# Side-chain replacements in a minibinder against TsaE

The starting design was a 74-residue minibinder that laid one strand and two helices against TsaE, a tRNA threonylcarbamoyladenosine biosynthesis protein from Streptomyces coelicolor.

Target sequence: MRELGRRLAKLLRAGDLVMLSGELGAGKTTLTRGLGEGLGVRGAVTSPTFVIARVHPSLGDGPPLVHVDAYRLSGGLDEMEDLDLDVSLSDSVIVVEWGEGKVEELTEDRLRLRIDRAVGDTADEVRHVTVTGLGERWATADVSVLAG

Starting binder: QGIRLVPDPRNGLGPNTVILEVPFPEDEEIADMMSEYLAAARAARRNPEYLATFEDKLRQMRRFLPRLRRRLLR

A model of the two together, with the target as the first chain:
Amino acid sequence: MRELGRRLAKLLRAGDLVMLSGELGAGKTTLTRGLGEGLGVRGAVTSPTFVIARVHPSLGDGPPLVHVDAYRLSGGLDEMEDLDLDVSLSDSVIVVEWGEGKVEELTEDRLRLRIDRAVGDTADEVRHVTVTGLGERWATADVSVLAG
Amino acid sequence: QGIRLVPDPRNGLGPNTVILEVPFPEDEEIADMMSEYLAAARAARRNPEYLATFEDKLRQMRRFLPRLRRRLLR
Repeated sequence: MRELGRRLAKLLRAGDLVMLSGELGAGKTTLTRGLGEGLGVRGAVTSPTFVIARVHPSLGDGPPLVHVDAYRLSGGLDEMEDLDLDVSLSDSVIVVEWGEGKVEELTEDRLRLRIDRAVGDTADEVRHVTVTGLGERWATADVSVLAG
Repeated sequence: QGIRLVPDPRNGLGPNTVILEVPFPEDEEIADMMSEYLAAARAARRNPEYLATFEDKLRQMRRFLPRLRRRLLR
């Protein structure tokens, strides 16, 4: 999971929005730690509180990571503006946990990751991550490079 | 690397969709779960509006415990 986050960072740039979903213990925070490492950001990435955006500045010339938990958000552009997400988007990589139905007004260009348990709960030190590129930003990107 | 493409046996997922099989060891699962649970608990302490959300996380945690027990007893 952490390695997936590091690989994901190589595809991302300032202006990118990542929507991240999964049940408790699916790997959302672990993936986001790997992403922060790959972006070269400062500080430990921990699960944000439900309404708090955390900003992780770059240690170098890369974009900062903005980490958001949207679980309790109602959604819509007004709420996103109250969190400064519309302003942050232009210069940051934004990762939103539980953002489906809530952050789509920020941009049409979204990378969506859904983390599911593999079939059969008894063997399960693996996850299935469904990666979907949305909008023109991702129309020609090859997300299969995350594997291998 | 332990990240595999999962073949779609029935139809294409579309040009911009893949399914990855990703390693996630039990120790990392426990740490990830505890981090999210503690964040929810802190939020509920600060703002009573989050009590219902914290209770939902507690129910999810309670469902996890039987799976953890089965793994430890195998």

The binder's strand paired with target R127, V129 and V131 through backbone hydrogen bonds. Binder F24, just past the strand, lay against target M1, A26, G27, T30 and R127, while the helices reached across target L24 toward F50 and Y71.

All structures and binding outcomes were computational estimates, and none was measured. Each round began from the best design so far, called the template.

## Round 1: Q1S+M33A

Q1S+M33A was predicted to favor complex formation. Binder Q1 had no lasting contact, whereas serine hydrogen-bonded to target R7. In the first helix, alanine kept methionine's contact with target L24 but gave up G25. Either the new bond or reduced bulk beside that loop may have helped. Both replacements entered the template.

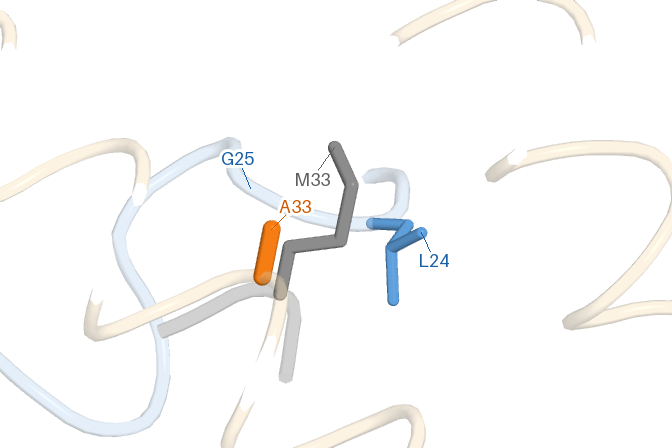
M33A beside target L24 and G25, with the old side chain gray, the new one orange and target residues blue. Only one of the repeated predictions is pictured each time, with dashes for its possible hydrogen bonds; the text follows the consensus of the predictions, so the two can differ.

## Round 2: N16G

N16G was binding-neutral in the predictions. Glycine preserved this binder loop's backbone hydrogen bond with target G133 but lost asparagine's packing and its bond to target A139. The side chain therefore appeared dispensable. The template stayed unchanged.

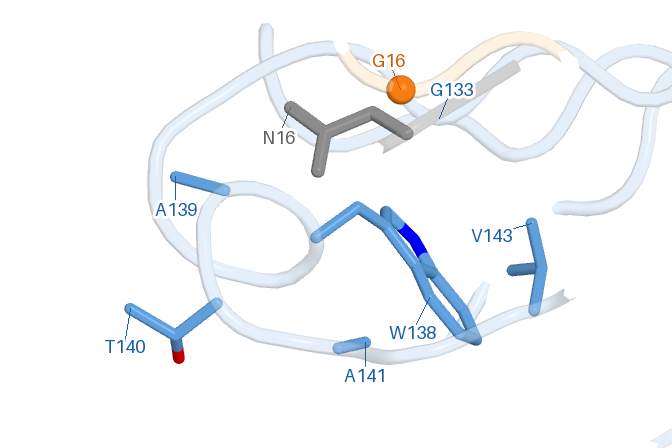
N16G near target G133 and A139.

## Round 3: I19D

I19D probably made the design a looser binder than the template, as modelled, and was set aside. Isoleucine on the binder's strand had rested against target H128 and T130, while aspartate offered only a hydrogen bond to T130. Aspartate is costly to remove from water and suits strands poorly, which may have outweighed that bond.

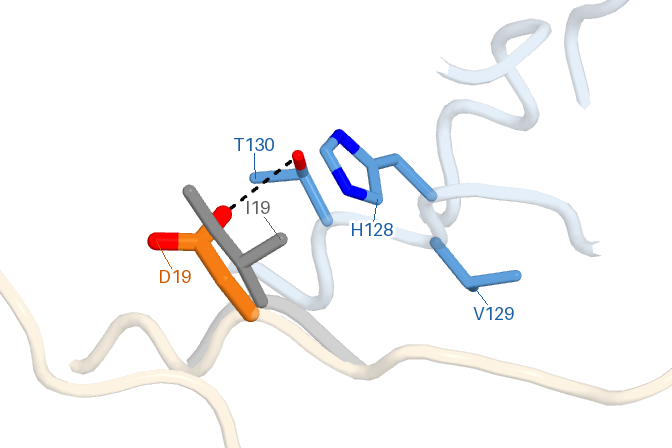
I19D opposite target H128, V129 and T130.

## Round 4: I3L+A43T

For I3L+A43T, computed binding was on a par with the template, which was retained. Near the binder's N-terminus, leucine still met target E3, L4 and R7 but no longer A147. Threonine in the first helix kept target T49 and lost F50. Together, these modest changes of shape seemed tolerated.

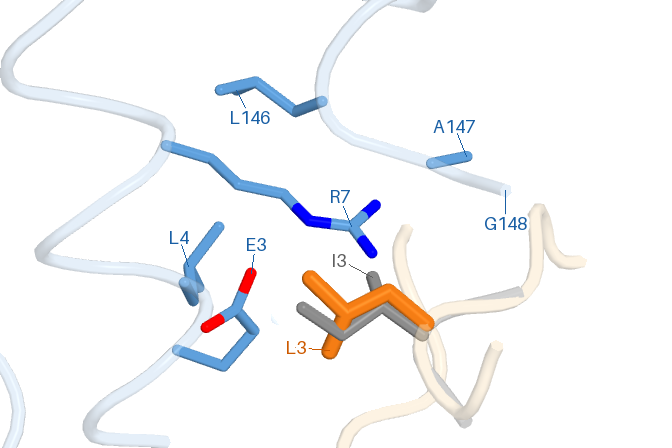
I3L among target E3, L4, R7 and A147.

## Round 5: Y50F

Calculations indicated that Y50F was neutral toward complex formation. Removing the hydroxyl in the binder's second helix erased a hydrogen bond to the backbone of target F50, but the ring still lay against target F50 and R72. The bond may have mattered little, or new contacts, including a salt bridge from binder E49 to target R72, compensated. Tyrosine stayed.

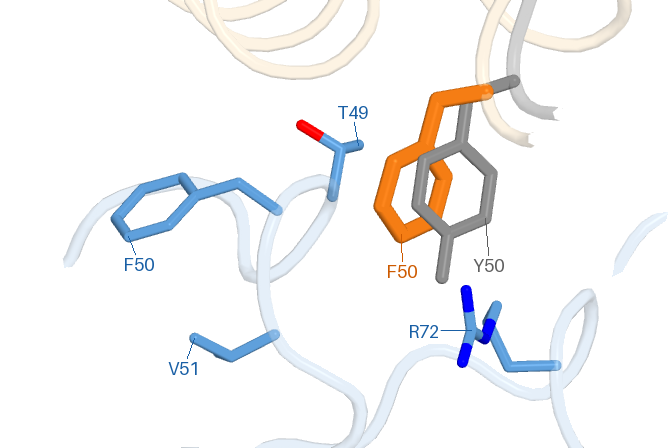
Binder Y50F beside target F50 and R72.

## Round 6: N16Q+Y37W+F64Y

N16Q+Y37W+F64Y likely left complex formation unaffected, according to the predictions. The longer glutamine additionally reached target W138 and A141, and binder Y64 hydrogen-bonded to target R117 and the L24 backbone. Binder W37, like the tyrosine before it, only grazed target L24. Meanwhile, binder Y50 lost its hold on target F50. The added bonds brought no net benefit, and none of the replacements was kept.

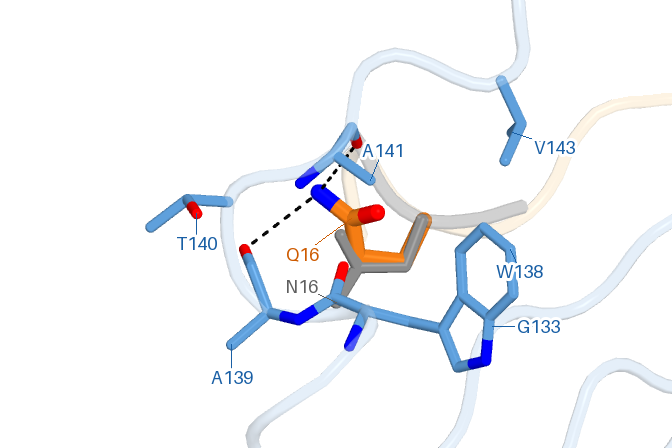
N16Q near target G133, W138, A139 and A141.

## Round 7: F24H

F24H was a predicted loss for binding. Histidine hydrogen-bonded to the backbone of target G25 and A26 but surrendered phenylalanine's packing against M1 and T30. Nearby, binder D32 lost its bonds to the backbone of target G27 and T29. The site seemed to prefer a larger, nonpolar ring, perhaps partly because it kept that aspartate seated. The template retained phenylalanine.

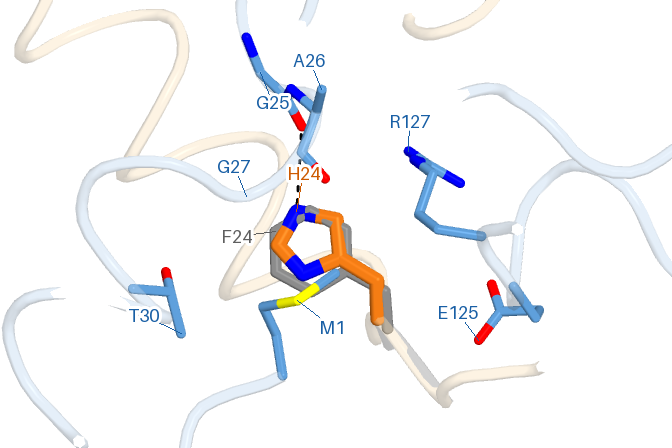
F24H among target M1, G25, A26, G27 and T30.

## Round 8: R46A+T53A

R46A+T53A was expected to make the binder neither tighter nor looser than the template. Binder position 46 had no persistent target partner as either residue, and alanine at 53 touched target F50 and Y71 just as threonine had. Trimming both side chains thus cost no direct partner. The pair was not carried forward.

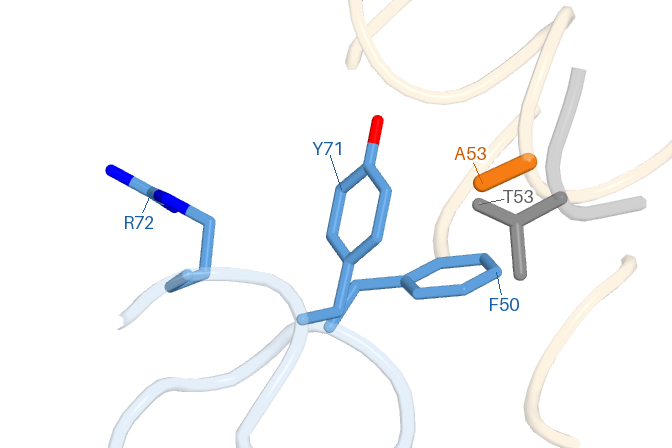
T53A beside target F50, Y71 and R72.

## Round 9: F24Y+Q60K+F64W

For F24Y+Q60K+F64W, modelled binding fell below that of the template, and the set was dropped. Tyrosine kept phenylalanine's contacts, yet binder D32 lost its bonds to the backbone of target T29 and T30. In the second helix, lysine lacked glutamine's hydrogen bond to the backbone of target L24, and tryptophan only brushed target L24 and R117. Disturbed bonding along this stretch of the target was a plausible cause, though no single replacement could be blamed.

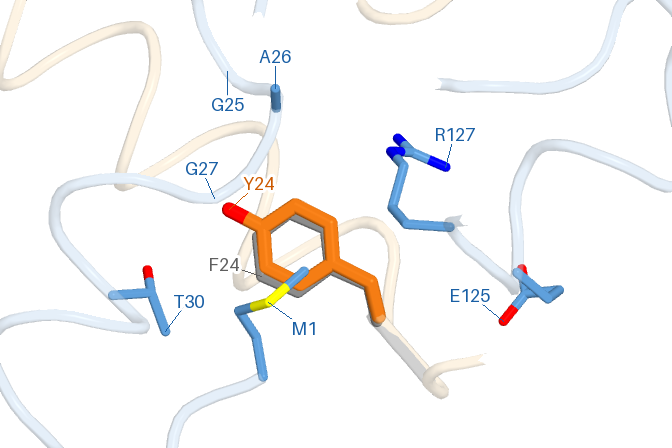
F24Y among target M1, A26, G27, T30 and R127.

## Round 10: N16G+I19T+E49R

Calculations indicated that N16G+I19T+E49R neither favored nor disfavored complex formation. Glycine again let go of target A139, and threonine kept target H128 while losing T130. Arginine in the second helix lay against target R72, where added packing may have offset repulsion between like charges. The template stood.

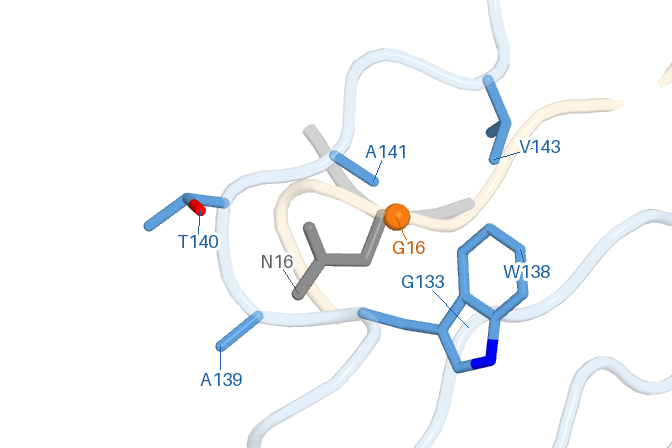
N16G with target G133, W138 and A139.

## Round 11: T17F+L20I+P25N

T17F+L20I+P25N was predicted to leave complex formation much as it was. On the binder's strand, phenylalanine made fuller contact with target T130 and T132, while isoleucine kept the backbone bond to target V129 but lost L4 and V131. Binder position 25 remained at the fringe of target E125. Gains and losses in packing may have cancelled, and nothing was adopted.

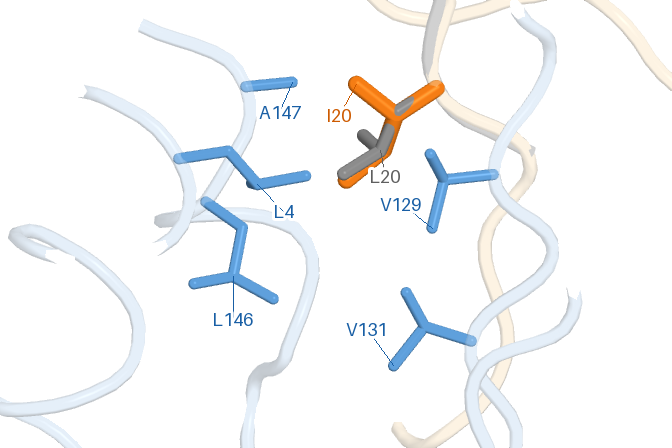
L20I among target L4, V129, V131, L146 and A147.

## Round 12: F24M+Y50L+Q60R

F24M+Y50L+Q60R was a loss for computed binding and was discarded. Flexible methionine failed to cover target A26 and T30 as the flat ring had. Leucine preserved packing against target F50 and R72 without tyrosine's hydrogen bond, and arginine scarcely reached target L24, whose backbone glutamine had bonded. The result fitted a preference for binder F24 and Q60, without separating the three effects.

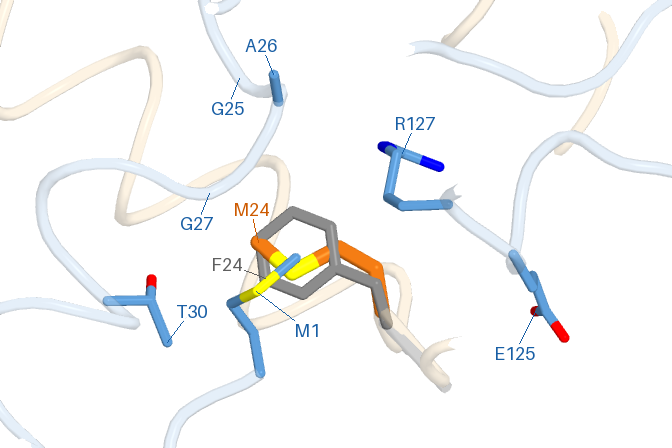
F24M among target M1, A26, G27, T30 and R127.

## Round 13: V6I+N16G+E26M

V6I+N16G+E26M likely made the design a slightly tighter binder than the template, as modelled. The larger isoleucine settled against target H128, which valine had only skimmed. Glycine kept the backbone bond to target G133. Methionine hardly engaged target E125 but removed a negative charge near it, and binder R71 switched its salt bridge from target D124 to E125. Since N16G alone had been neutral, the other replacements or the combination probably mattered. All three joined the template.

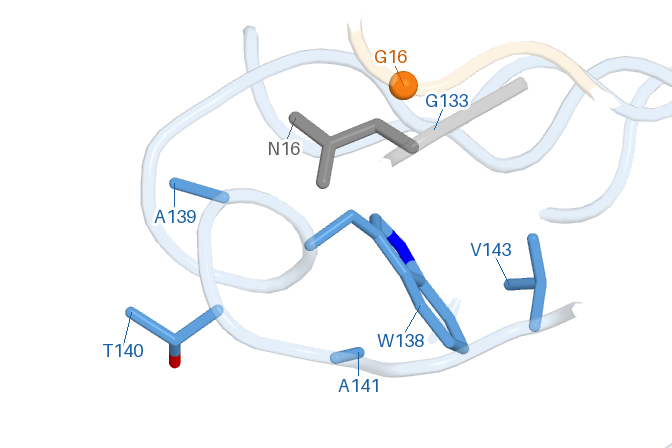
N16G beside target G133, A139 and V143.

## Round 14: T53A

For T53A, predicted binding showed a slight gain over the template, and the replacement was kept. Alanine held on to target F50 and Y71 while losing contact with R72. It favors helices more than threonine does and may have fitted the aromatic pair more easily. The contacts did not explain why round 8 showed no gain, though that variant included R46A and used an earlier template.

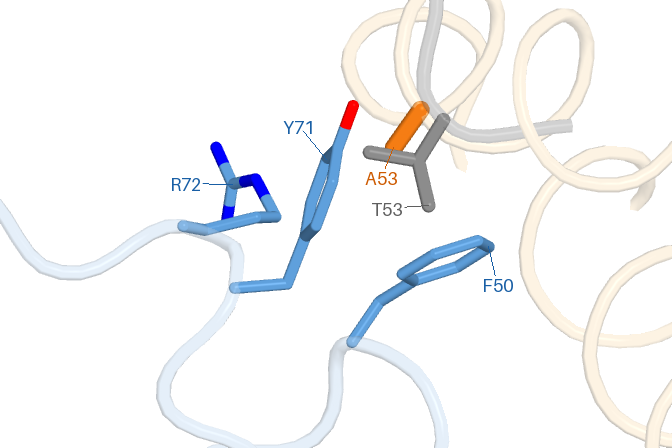
T53A facing target F50, Y71 and R72.

## Round 15: G16N+I19T+E36Q

Calculations indicated that G16N+I19T+E36Q was neutral toward complex formation. Asparagine added bonds to the backbone of target G133 and W138, while threonine largely withdrew from target H128 and T130. In the first helix, glutamine gave up a salt bridge with target K28, removed a like-charge pairing with E97, and hydrogen-bonded to T29 and E97. These trades may have balanced, and the template was unchanged.

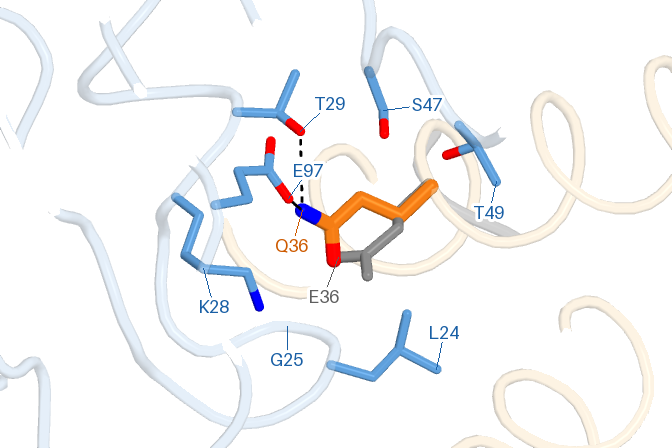
E36Q among target L24, K28, T29, S47 and E97.

## The final design

The best design came from round 14 and carried Q1S+V6I+N16G+E26M+M33A+T53A. Its predicted binding was far better than that of the start, and its interface was modelled with confidence.

Final binder: SGIRLIPDPRNGLGPGTVILEVPFPMDEEIADAMSEYLAAARAARRNPEYLAAFEDKLRQMRRFLPRLRRRLLR

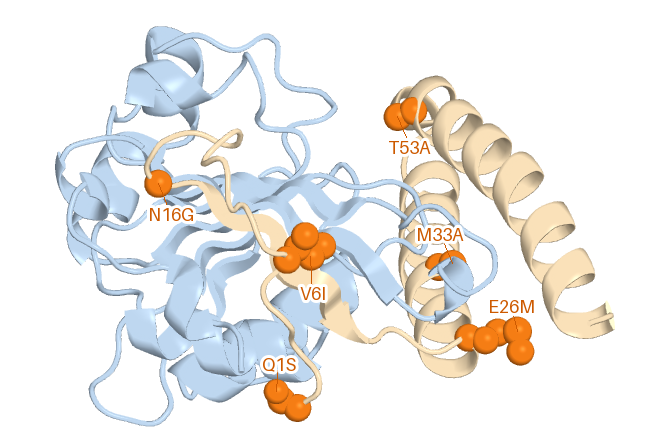
The whole final complex, with the target pale blue, the binder pale orange and side chains that differ from the start as orange spheres.

## What TsaE wanted from a binder

The predictions favored a binder strand paired with the target's own, carrying nonpolar V18, I19, L20 and V22, followed by phenylalanine at 24. In the helices, binder D32 bonded to the backbone of target G27, T29 and T30, binder E29 paired with target R117 and R127, and binder Q60 bonded to the backbone of target L24. Binder V18, V22, E29 and D32 were never varied, so their roles rested on contacts alone.

Alanine at binder position 53 was slightly favored against the target's aromatic rings. Binder S1 with A33, and I6 with G16 and M26, were supported only as groups. Binder positions 3, 16 and 50 tolerated some variation.

The predictions argued against histidine at binder position 24, probably against aspartate at 19, and against combinations that replaced F24 while putting a positive charge at 60. Extra hydrogen bonds did not reliably improve predicted binding, especially when they displaced nonpolar packing.